Scientist: The target is the bacterial UPF0102 protein FDZ69_08450: MTEARLSLGRLGEDLAVRHLEQRGFTILARNHRTPVGELDIVARDRSHLLFIEVKTRRSTAFGVPAEAVGARKQRQIVRAAQWYLASRRFPDLQPRFDVIAVIAGRGEPAVTHIANAFGL

The starting antibody Fv, with heavy (HC) and light (LC) chains each numbered sequentially, is: VH: DVQLVESGGGLVQPGGSRKLSCAASGFTSRLGATHWVRQAPEMGLEWVAYIYEFFGITYYGDTVKGRFTISRDNPKNTLFLQMTSLRSEDTAMYYCAREELPGPGSIFGMDYWGQGTSVTVSS VL: NIMLTQSPSSLAVSAGERVTMSCKSTQSLLYENLGSSALAWYQQKPGQSPKLLIYWASTRASGVPDRFTGSGSGTDFTLTINSVQPEDLAVYYCHQYYDDPTFGGGTKLEIK

The two are predicted to dock like this:
């Protein structure tokens, strides 16, 4: 992966974290690695435990919705979330899988937060 | 003591419907996946579907997608497989199987299996 | 879907002999961060449900005799029974859990 691509991914995650913090979420982890996959951001509020996938692009030029997460990637995220929860207890929190799509083009970045992007 | 018991099999006509049950007991973790796996007479194992129990997220094999639906009765700790538009190719022994817990020191793979329930699709 | 091919389809050996059977995947099953491949082996004795033998390619499940050994990584996997016993008569299946689960076609083991 090129240095420019790595820098774009970090910018996208930083913008996603700022978005979450501005809305009262507490960040529990970033880039959390498990043997079965990586979780981009884990966050919480009073009632929910969020597993957030961050998707960053410079453009919306190709017709696939930026927030879409394919079935294979969904399974990977869910398995990583199970691993995260295996040694942690959050008895009052409802788990939720979100997507934050970031478009970091020439102008001001656009941040779209899709709650319950997959799962129940 | 961990146990899975399937029920609801039997003879059904092509195009018909059948609802299988998988009653679970003795499990202490809510972080597991329950699978339906089938085996046609004298054939190998074929994965049908699974649910991540805690998250309620379901996945289906291509051969059953759109025809089979997993649902759950949480008070009874019972998982269901609703089968519709049944075909002769769906004739099989249906097992439920549990992948108990992902995580450090956990077993991956289906470490608990029921005894199976037989479904025969025939005119 | 990820396809698994098992070979041989069947074999017959005498008690005490060493048996090796193969499972090959069309795609790598390796989780590089773990250094392990998402592959399990099951034993199905006649008239019984499958029983988990090996997971993560080489880890024995609880209660499985140490004559059962799993090896391999990535796309090529082997189940070895070092000294076959009469009770090992079964069909052996590999299973991948890297993506949507799939099973191999099975290897039938008979004891002469």
């Amino acid at each position: 992966m090129t240095e420019a691509r790595l820098s774009l991914g970090r910018l996208g995650e930083d913008l996603a974290v700022r978005h979450l913090e501005q809305r009262g979420f507490t960040i529990l982890a970033r880039n959390h690695r498990t043997p079965v996959g990586e979780l981009d951001i884990v966050a919480r509020d009073r009632s929910h435990l969020l597993f957030i996938e961050v998707k960053t692009r410079r453009s919306t030029a190709f017709g696939v919705p930026a927030e879409a997460v394919g079935a294979r990637k969904q399974r990977q995220i869910v398995r990583a979330a199970q691993w995260y929860l295996a040694s942690r207890r959050f008895p009052d929190l409802q788990p939720r899988f979100d997507v934050i799509a970031v478009i970091a083009g020439r102008g001001e970045p656009a941040v779209t937060h899709i709650a319950n992007a997959f799962g129940l | 003591d961990v146990q899975l018991v399937e029920s609801g099999g039997g003879l059904v006509q092509p195009g018909g419907s059948r609802k299988l049950s998988c009653a679970a007991s003795g499990f202490t973790s809510r972080l597991g996946a329950t699978h339906w796996v089938r085996q046609a007479p004298e054939m190998g194992l074929e994965w049908v579907a699974y649910i991540y129990e805690f998250f309620g997220i379901t996945y289906y094999g291509d051969t059953v997608k759109g025809r089979f639906t997993i649902s759950r009765d949480n008070p009874k700790n019972t998982l269901f497989l609703q089968m519709t538009s049944l075909r002769s190719e769906d004739t099989a022994m249906y097992y439920c199987a549990r992948e108990e817990l992902p995580g450090p020191g956990s077993i991956f793979g289906m470490d608990y299996w029921g005894q199976g329930t037989s479904v025969t699709v025939s005119s | 879907n990820i396809m698994l091919t098992q070979s041989p389809s069947s074999l017959a050996v005498s008690a005490g002999e060493r048996v090796t059977m193969s499972c090959k995947s069309t795609q790598s099953l390796l989780y590089e961060n773990l250094g392990s491949s998402a592959l399990a082996w099951y034993q199905q004795k006649p008239g019984q449900s499958p029983k988990l033998l090996i997971y993560w390619a080489s880890t024995r499940a609880s209660g499985v005799p140490d004559r059962f050994t799993g090896s391999g990584s990535g796309t090529d996997f082997t189940l070895t029974i070092n000294s076959v016993q009469p009770e090992d008569l079964a069909v052996y299946y590999c299973h991948q859990y890297y993506d949507d689960p799939t099973f191999g076609g099975g290897t039938k083991l008979e004891i002469k």

Colleague: Every structure and binding outcome here is a computed prediction, not a measurement.

Scientist: Would HC Tyr52 to Asn with LC Tyr98 to His strengthen the grip on the target?

Colleague: No, predicted binding stays roughly where it is, so the starting sequence remains the working design. Tyr52, in CDR-H2, rests against the target's helical Val78 and Gln82, while Tyr98, in CDR-L3, hydrogen bonds to target Arg72. Both smaller replacements only graze those partners, a loss that appears tolerable here.

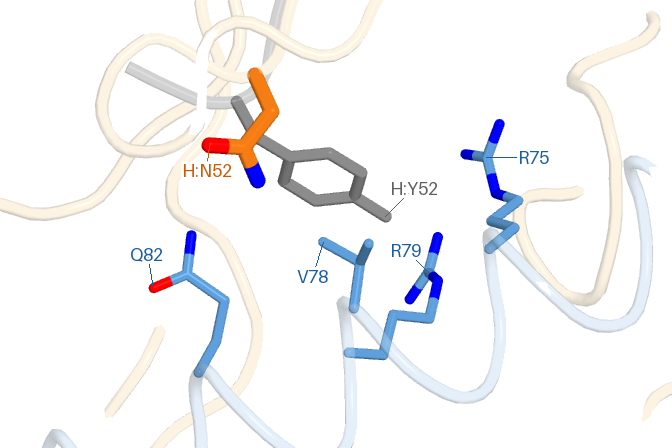
HC Tyr52 to Asn near target Val78 and Gln82, with the old side chain gray, the new one orange and target residues blue. Dashes in these pictures mark polar contacts in a single prediction; the text follows the consensus of the predictions, so the two can differ.

Scientist: Would the HC Phe55 to Trp variant bind less well than the working design?

Colleague: No, about as well in the prediction, and it isn't kept. Phe55, in CDR-H2, nestles between the target's helix (Val78, Ala81, Gln82, Leu85) and strand residues Pro95 and Phe97. Trp gives up Ala81 and Leu85 but reaches target Phe51, hydrogen bonds to Gln82 and pairs backbones with Leu120. The exchange seems to even out.

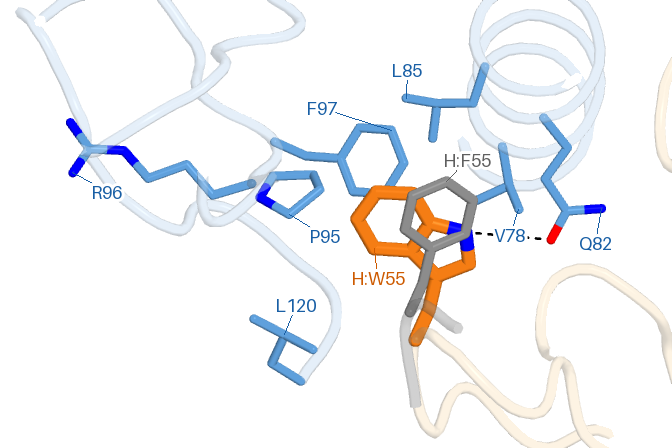
HC Phe55 to Trp among target Val78, Gln82, Leu85, Pro95, Phe97 and Leu120.

Scientist: Does HC Tyr52 to Gln with HC Phe55 to Tyr make the binder stickier?

Colleague: No, it is predicted to be far less sticky, and both are dropped. No reliable bound arrangement emerges, so there are no new contacts to inspect. A hydroxyl may be awkward in the largely greasy site around Phe55, but Tyr52's ring disappears too, and either change could be responsible.

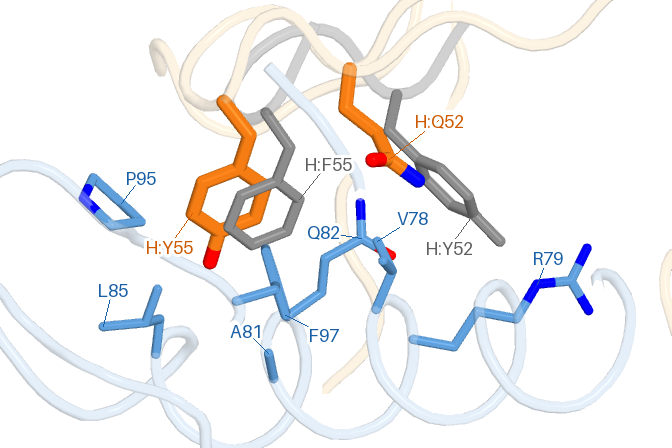
HC Phe55 to Tyr and Tyr52 to Gln, with target Val78, Gln82, Leu85, Pro95 and Phe97.

Scientist: Would HC Phe55 to Ser with HC Phe108 to Ser tighten the grip?

Colleague: No, the modelled grip is far weaker, again without a trustworthy complex, so we keep neither. Phe108, in CDR-H3, only brushes target Trp83, whereas Phe55 fills a broad hydrophobic patch that little, polar Ser could hardly cover. That makes position 55 the likelier culprit, though this trial can't separate them.

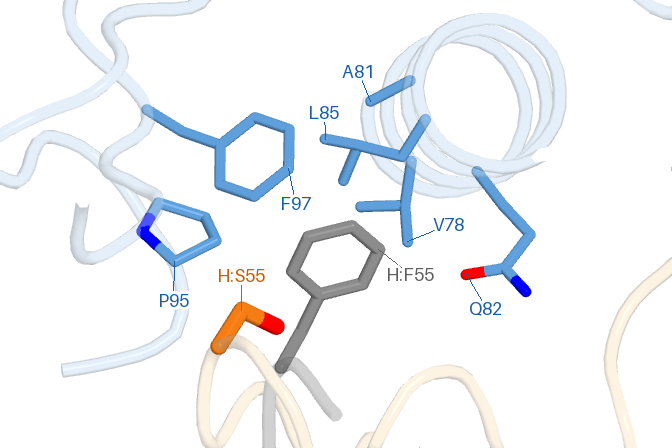
HC Phe55 to Ser, with target Val78, Ala81, Leu85, Pro95 and Phe97.

Scientist: Would a variant with HC Phe108 to Tyr and LC Tyr98 to Asp bind less well?

Colleague: No, it is expected to bind better, and both changes enter the working design. Asp98 replaces a hydrogen bond to target Arg72 with a salt bridge, joining LC Asp99 and Asp100 opposite an arginine-rich stretch of helix. Tyr108 holds no lasting contact in this model. Charge pairing is a plausible explanation, although neither change is tested alone.

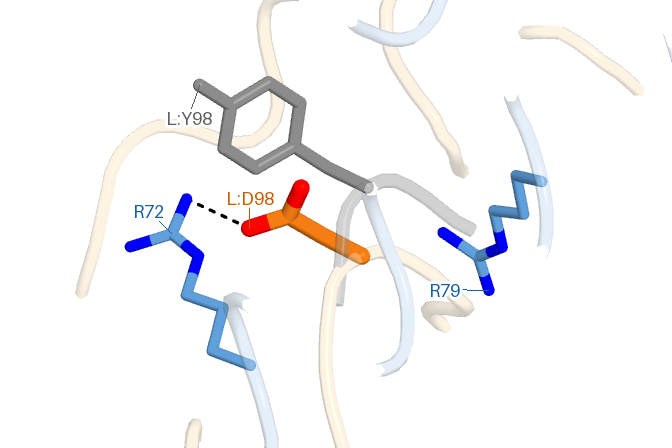
LC Tyr98 to Asp, with target Arg72 and Arg79.

Scientist: Does HC Ile57 to Met with HC Gly105 to Asn make it stickier?

Colleague: No, less sticky by prediction, so the pair is set aside. In CDR-H2, Met57 keeps Ile's contacts with target Phe97 and Gly119 and adds Val78 and Phe118. In CDR-H3, Gly105 skims target Trp83, while Asn makes no consistent contact. Despite the extra packing the design slips, and the contacts don't explain why.

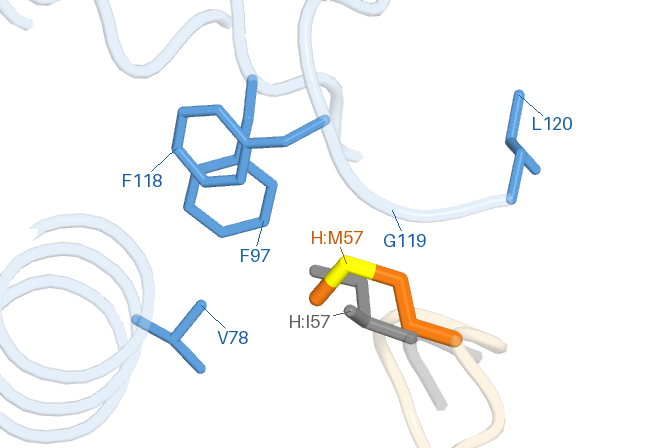
HC Ile57 to Met beside target Val78, Phe97, Phe118 and Gly119.

Scientist: Would HC Tyr52 to Leu with HC Leu101 to Phe strengthen the hold?

Colleague: Yes, computed binding strengthens, and this becomes the working design. Leu52 retains target Gln82 but loses Val78. In CDR-H3, Leu101 meets only Gln82, whereas Phe spreads across target Gln82, Trp83 and Ala86. A broad ring should suit that helix face, though this trial alone can't assign the credit.

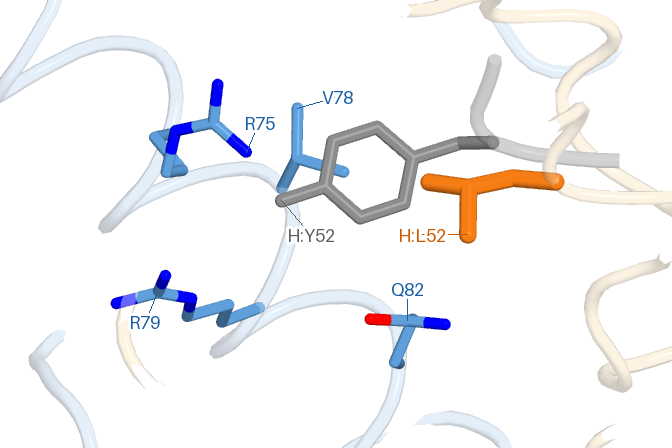
HC Tyr52 to Leu near target Arg75, Val78, Arg79 and Gln82.

Scientist: Would HC Phe54 to Leu with LC Tyr31 to Gln leave it binding less well?

Colleague: Yes, far less well in the model, so both aromatics stay. Phe54, in CDR-H2, lies against target Leu85, Phe90 and Pro95, and Leu keeps only Leu85. Tyr31, in CDR-L1, leans on target Val36 and hydrogen bonds to Arg79. Gln loses that bond and merely skims the Pro35 and Val36 loop. Either loss could matter.

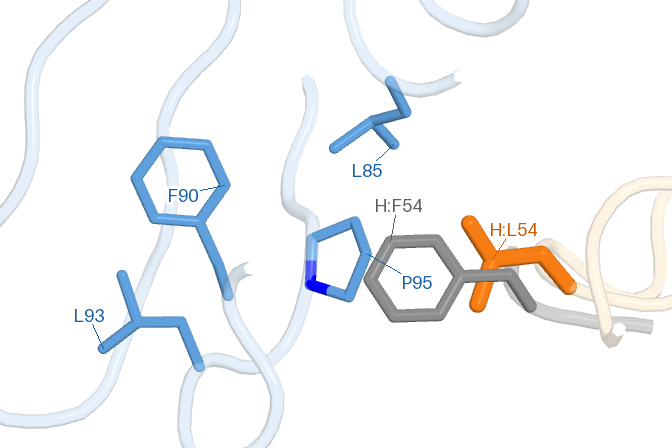
HC Phe54 to Leu, with target Leu85, Phe90 and Pro95.

Scientist: Does HC Gly105 to Leu make the binder stickier?

Colleague: No, it is predicted to be about equally sticky, and Gly stays. Neither residue settles against the target, so the added bulk seems to find nothing to hold. Nearby, target Trp83 gains a hydrogen bond from HC Tyr108 and loses contact with LC Leu34.

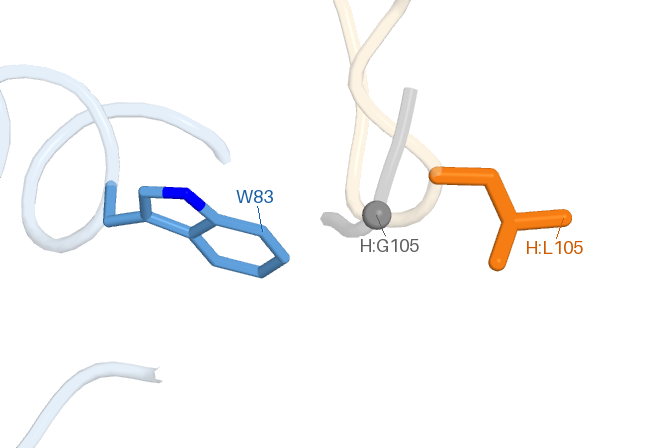
HC Gly105 to Leu, with target Trp83.

Scientist: Would HC Ile57 to Phe improve the grip?

Colleague: No, modelled binding holds roughly level, so we retain Ile. Both side chains touch target Val78, Phe97 and Gly119. The ring fits but finds no new partner, which suggests that a larger hydrophobic group offers little here.

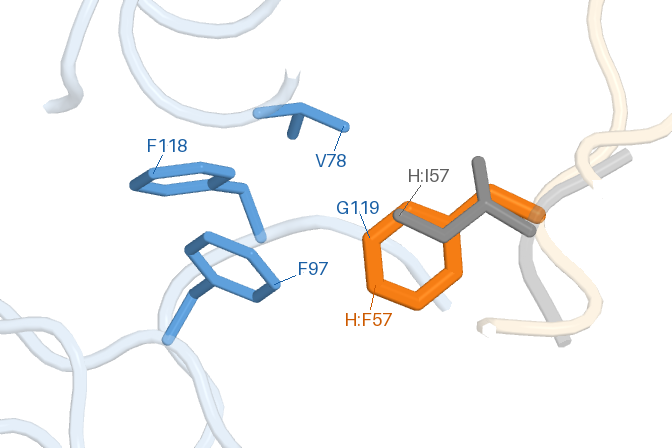
HC Ile57 to Phe beside target Val78, Phe97 and Gly119.

Scientist: Would the variant with HC Arg30 to Lys and HC Phe101 to Gln bind less well?

Colleague: Yes, less well by prediction, and it is left behind. Arg30, in CDR-H1, just grazes target Pro91 and Asp92, and Lys has no steady partner. Gln101 stays against target Gln82 and hydrogen bonds to its backbone, but lets go of Trp83 and Ala86. That bond may be poor compensation for the ring's coverage, although Lys30 could contribute.

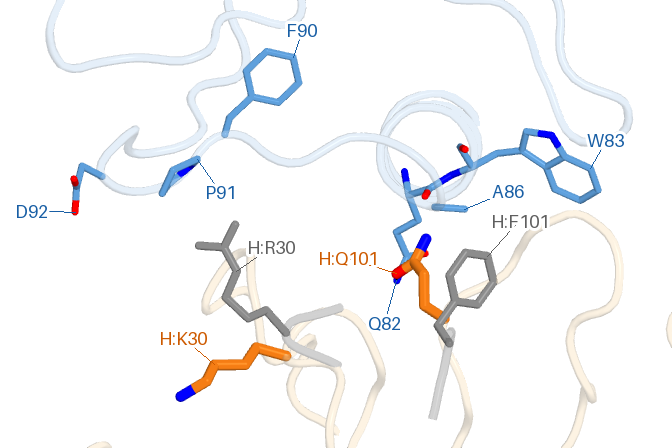
HC Phe101 to Gln and Arg30 to Lys, with target Gln82, Trp83, Ala86, Pro91 and Asp92.

Scientist: Does HC Leu31 to Pro with LC Tyr31 to Gln make it stickier?

Colleague: No, it is expected to be far less sticky, and neither carries forward. HC Leu31, in CDR-H1, covers target Leu85, Ala86 and Phe90. Pro, which also constrains the backbone, meets Gln82 and Ala86 instead. LC Gln31 again loses the hydrogen bond to target Arg79 and most contact with Val36. Two large drops now share that change, which casts suspicion on it without isolating it.

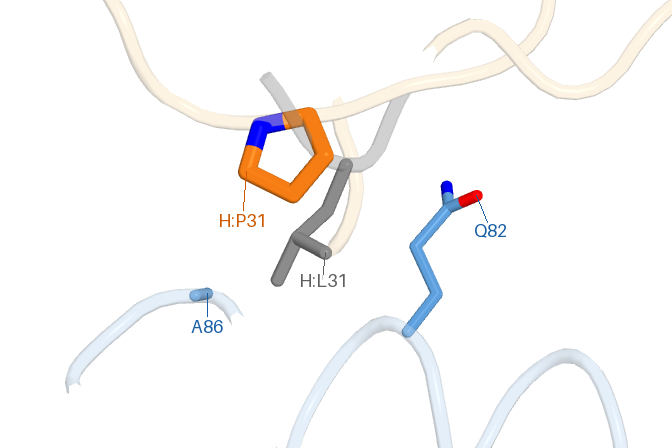
HC Leu31 to Pro near target Gln82 and Ala86, with the old binder laid onto the new pose.

Scientist: Would HC Phe101 to Leu with HC Pro102 to Met strengthen the grip?

Colleague: No, the predicted grip weakens, so the working design stands. Leu101 scarcely reaches target Gln82 and abandons Trp83 and Ala86. Pro102 grazes target Ala86, and Met adds only a glancing touch on Trp83. This fits a preference for a ring at 101, though removing proline may also loosen CDR-H3.

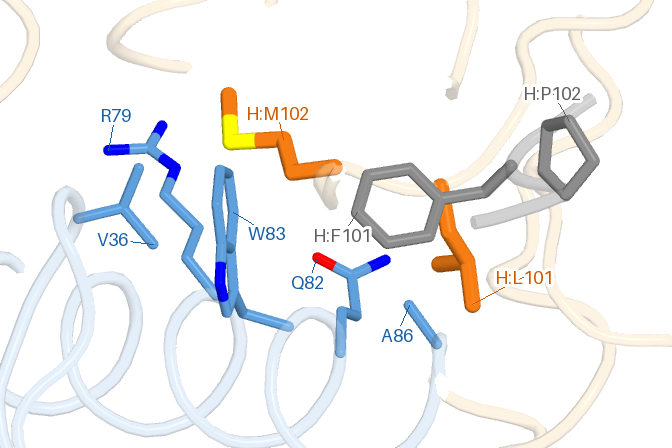
HC Phe101 to Leu and Pro102 to Met, with target Gln82, Trp83 and Ala86.

Scientist: Would the HC Gly103 to Leu variant bind less well?

Colleague: No, about as well in the computation, and it isn't adopted. This CDR-H3 glycine hardly meets target Ala86, while Leu settles against Ala86 and Ser87. HC Arg30 also gains hydrogen bonds to the target backbone, but sits near the like-charged Arg89, and LC Leu34 leaves target Trp83. The gains and costs may cancel.

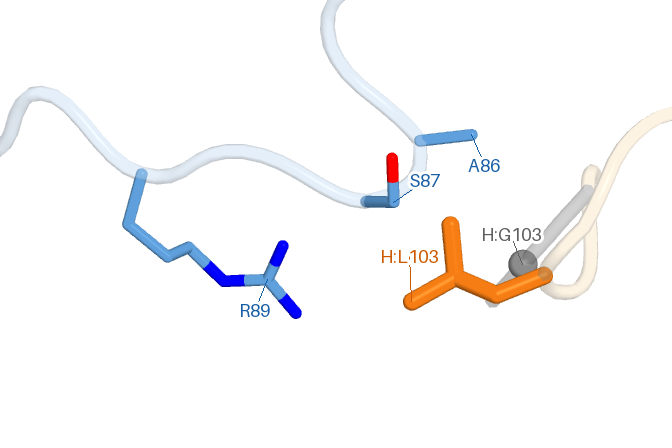
HC Gly103 to Leu near target Ala86, Ser87 and Arg89.

Scientist: Does HC Leu52 to Tyr make the binder stickier?

Colleague: Yes, stickier in the prediction, so the original Tyr returns to the working design. It rests on target Val78, where Leu meets Gln82. HC Arg30 also bonds to the backbone of target Leu85 and Arg88, but it does so in the previous trial without benefit, so the ring's fit may matter more. With Tyr52 restored, only Phe101 distinguishes this design from the weaker-scoring one that introduces Asp98 and Tyr108. The earlier gain therefore seems to belong to Phe101, in spite of Leu52.

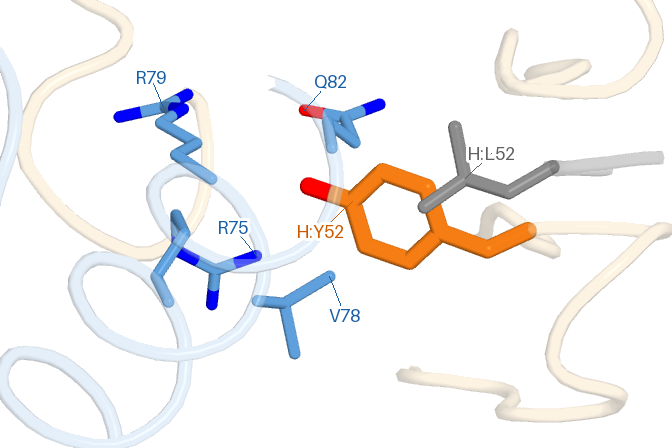
HC Leu52 to Tyr near target Arg75, Val78, Arg79 and Gln82.

Scientist: Which design is best overall?

Colleague: This one, carrying HC Leu101 to Phe, HC Phe108 to Tyr and LC Tyr98 to Asp. It is predicted to bind far better than the start, with a confidently modelled interface in which Tyr108 now lies against target Arg79 and hydrogen bonds to Trp83.

Its sequence is: VH: DVQLVESGGGLVQPGGSRKLSCAASGFTSRLGATHWVRQAPEMGLEWVAYIYEFFGITYYGDTVKGRFTISRDNPKNTLFLQMTSLRSEDTAMYYCAREEFPGPGSIYGMDYWGQGTSVTVSS VL: NIMLTQSPSSLAVSAGERVTMSCKSTQSLLYENLGSSALAWYQQKPGQSPKLLIYWASTRASGVPDRFTGSGSGTDFTLTINSVQPEDLAVYYCHQYDDDPTFGGGTKLEIK

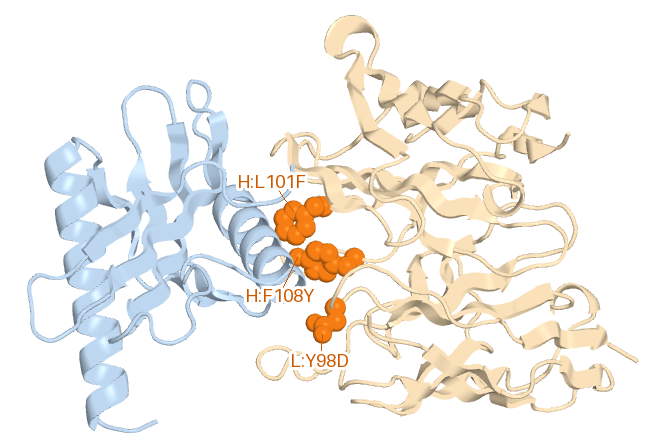
The whole final complex, with the target pale blue, the binder pale orange and side chains that differ from the start as orange spheres.

Scientist: So what does this target want from a binder?

Colleague: The predictions favor aromatic rings along its helix and neighboring strand residues. HC 55 suits Phe or Trp in the hydrophobic site around target Val78, Pro95 and Phe97, flanked by HC Phe54 and Leu31 on target Leu85. HC 101 favors Phe across target Gln82 and Trp83, and HC 52 prefers Tyr to Leu. On the light chain, they favor acidic residues at 98 to 100 facing target Arg72 and Arg75, and Tyr31 between target Val36 and Arg79.

They argue against Ser or Tyr at HC 55, Leu at HC 54, Pro at HC 31, Gln or Leu at HC 101 and Gln at LC 31, though each of those setbacks involves a second change. Extra bulk at HC 57, 103 or 105 brings no predicted gain.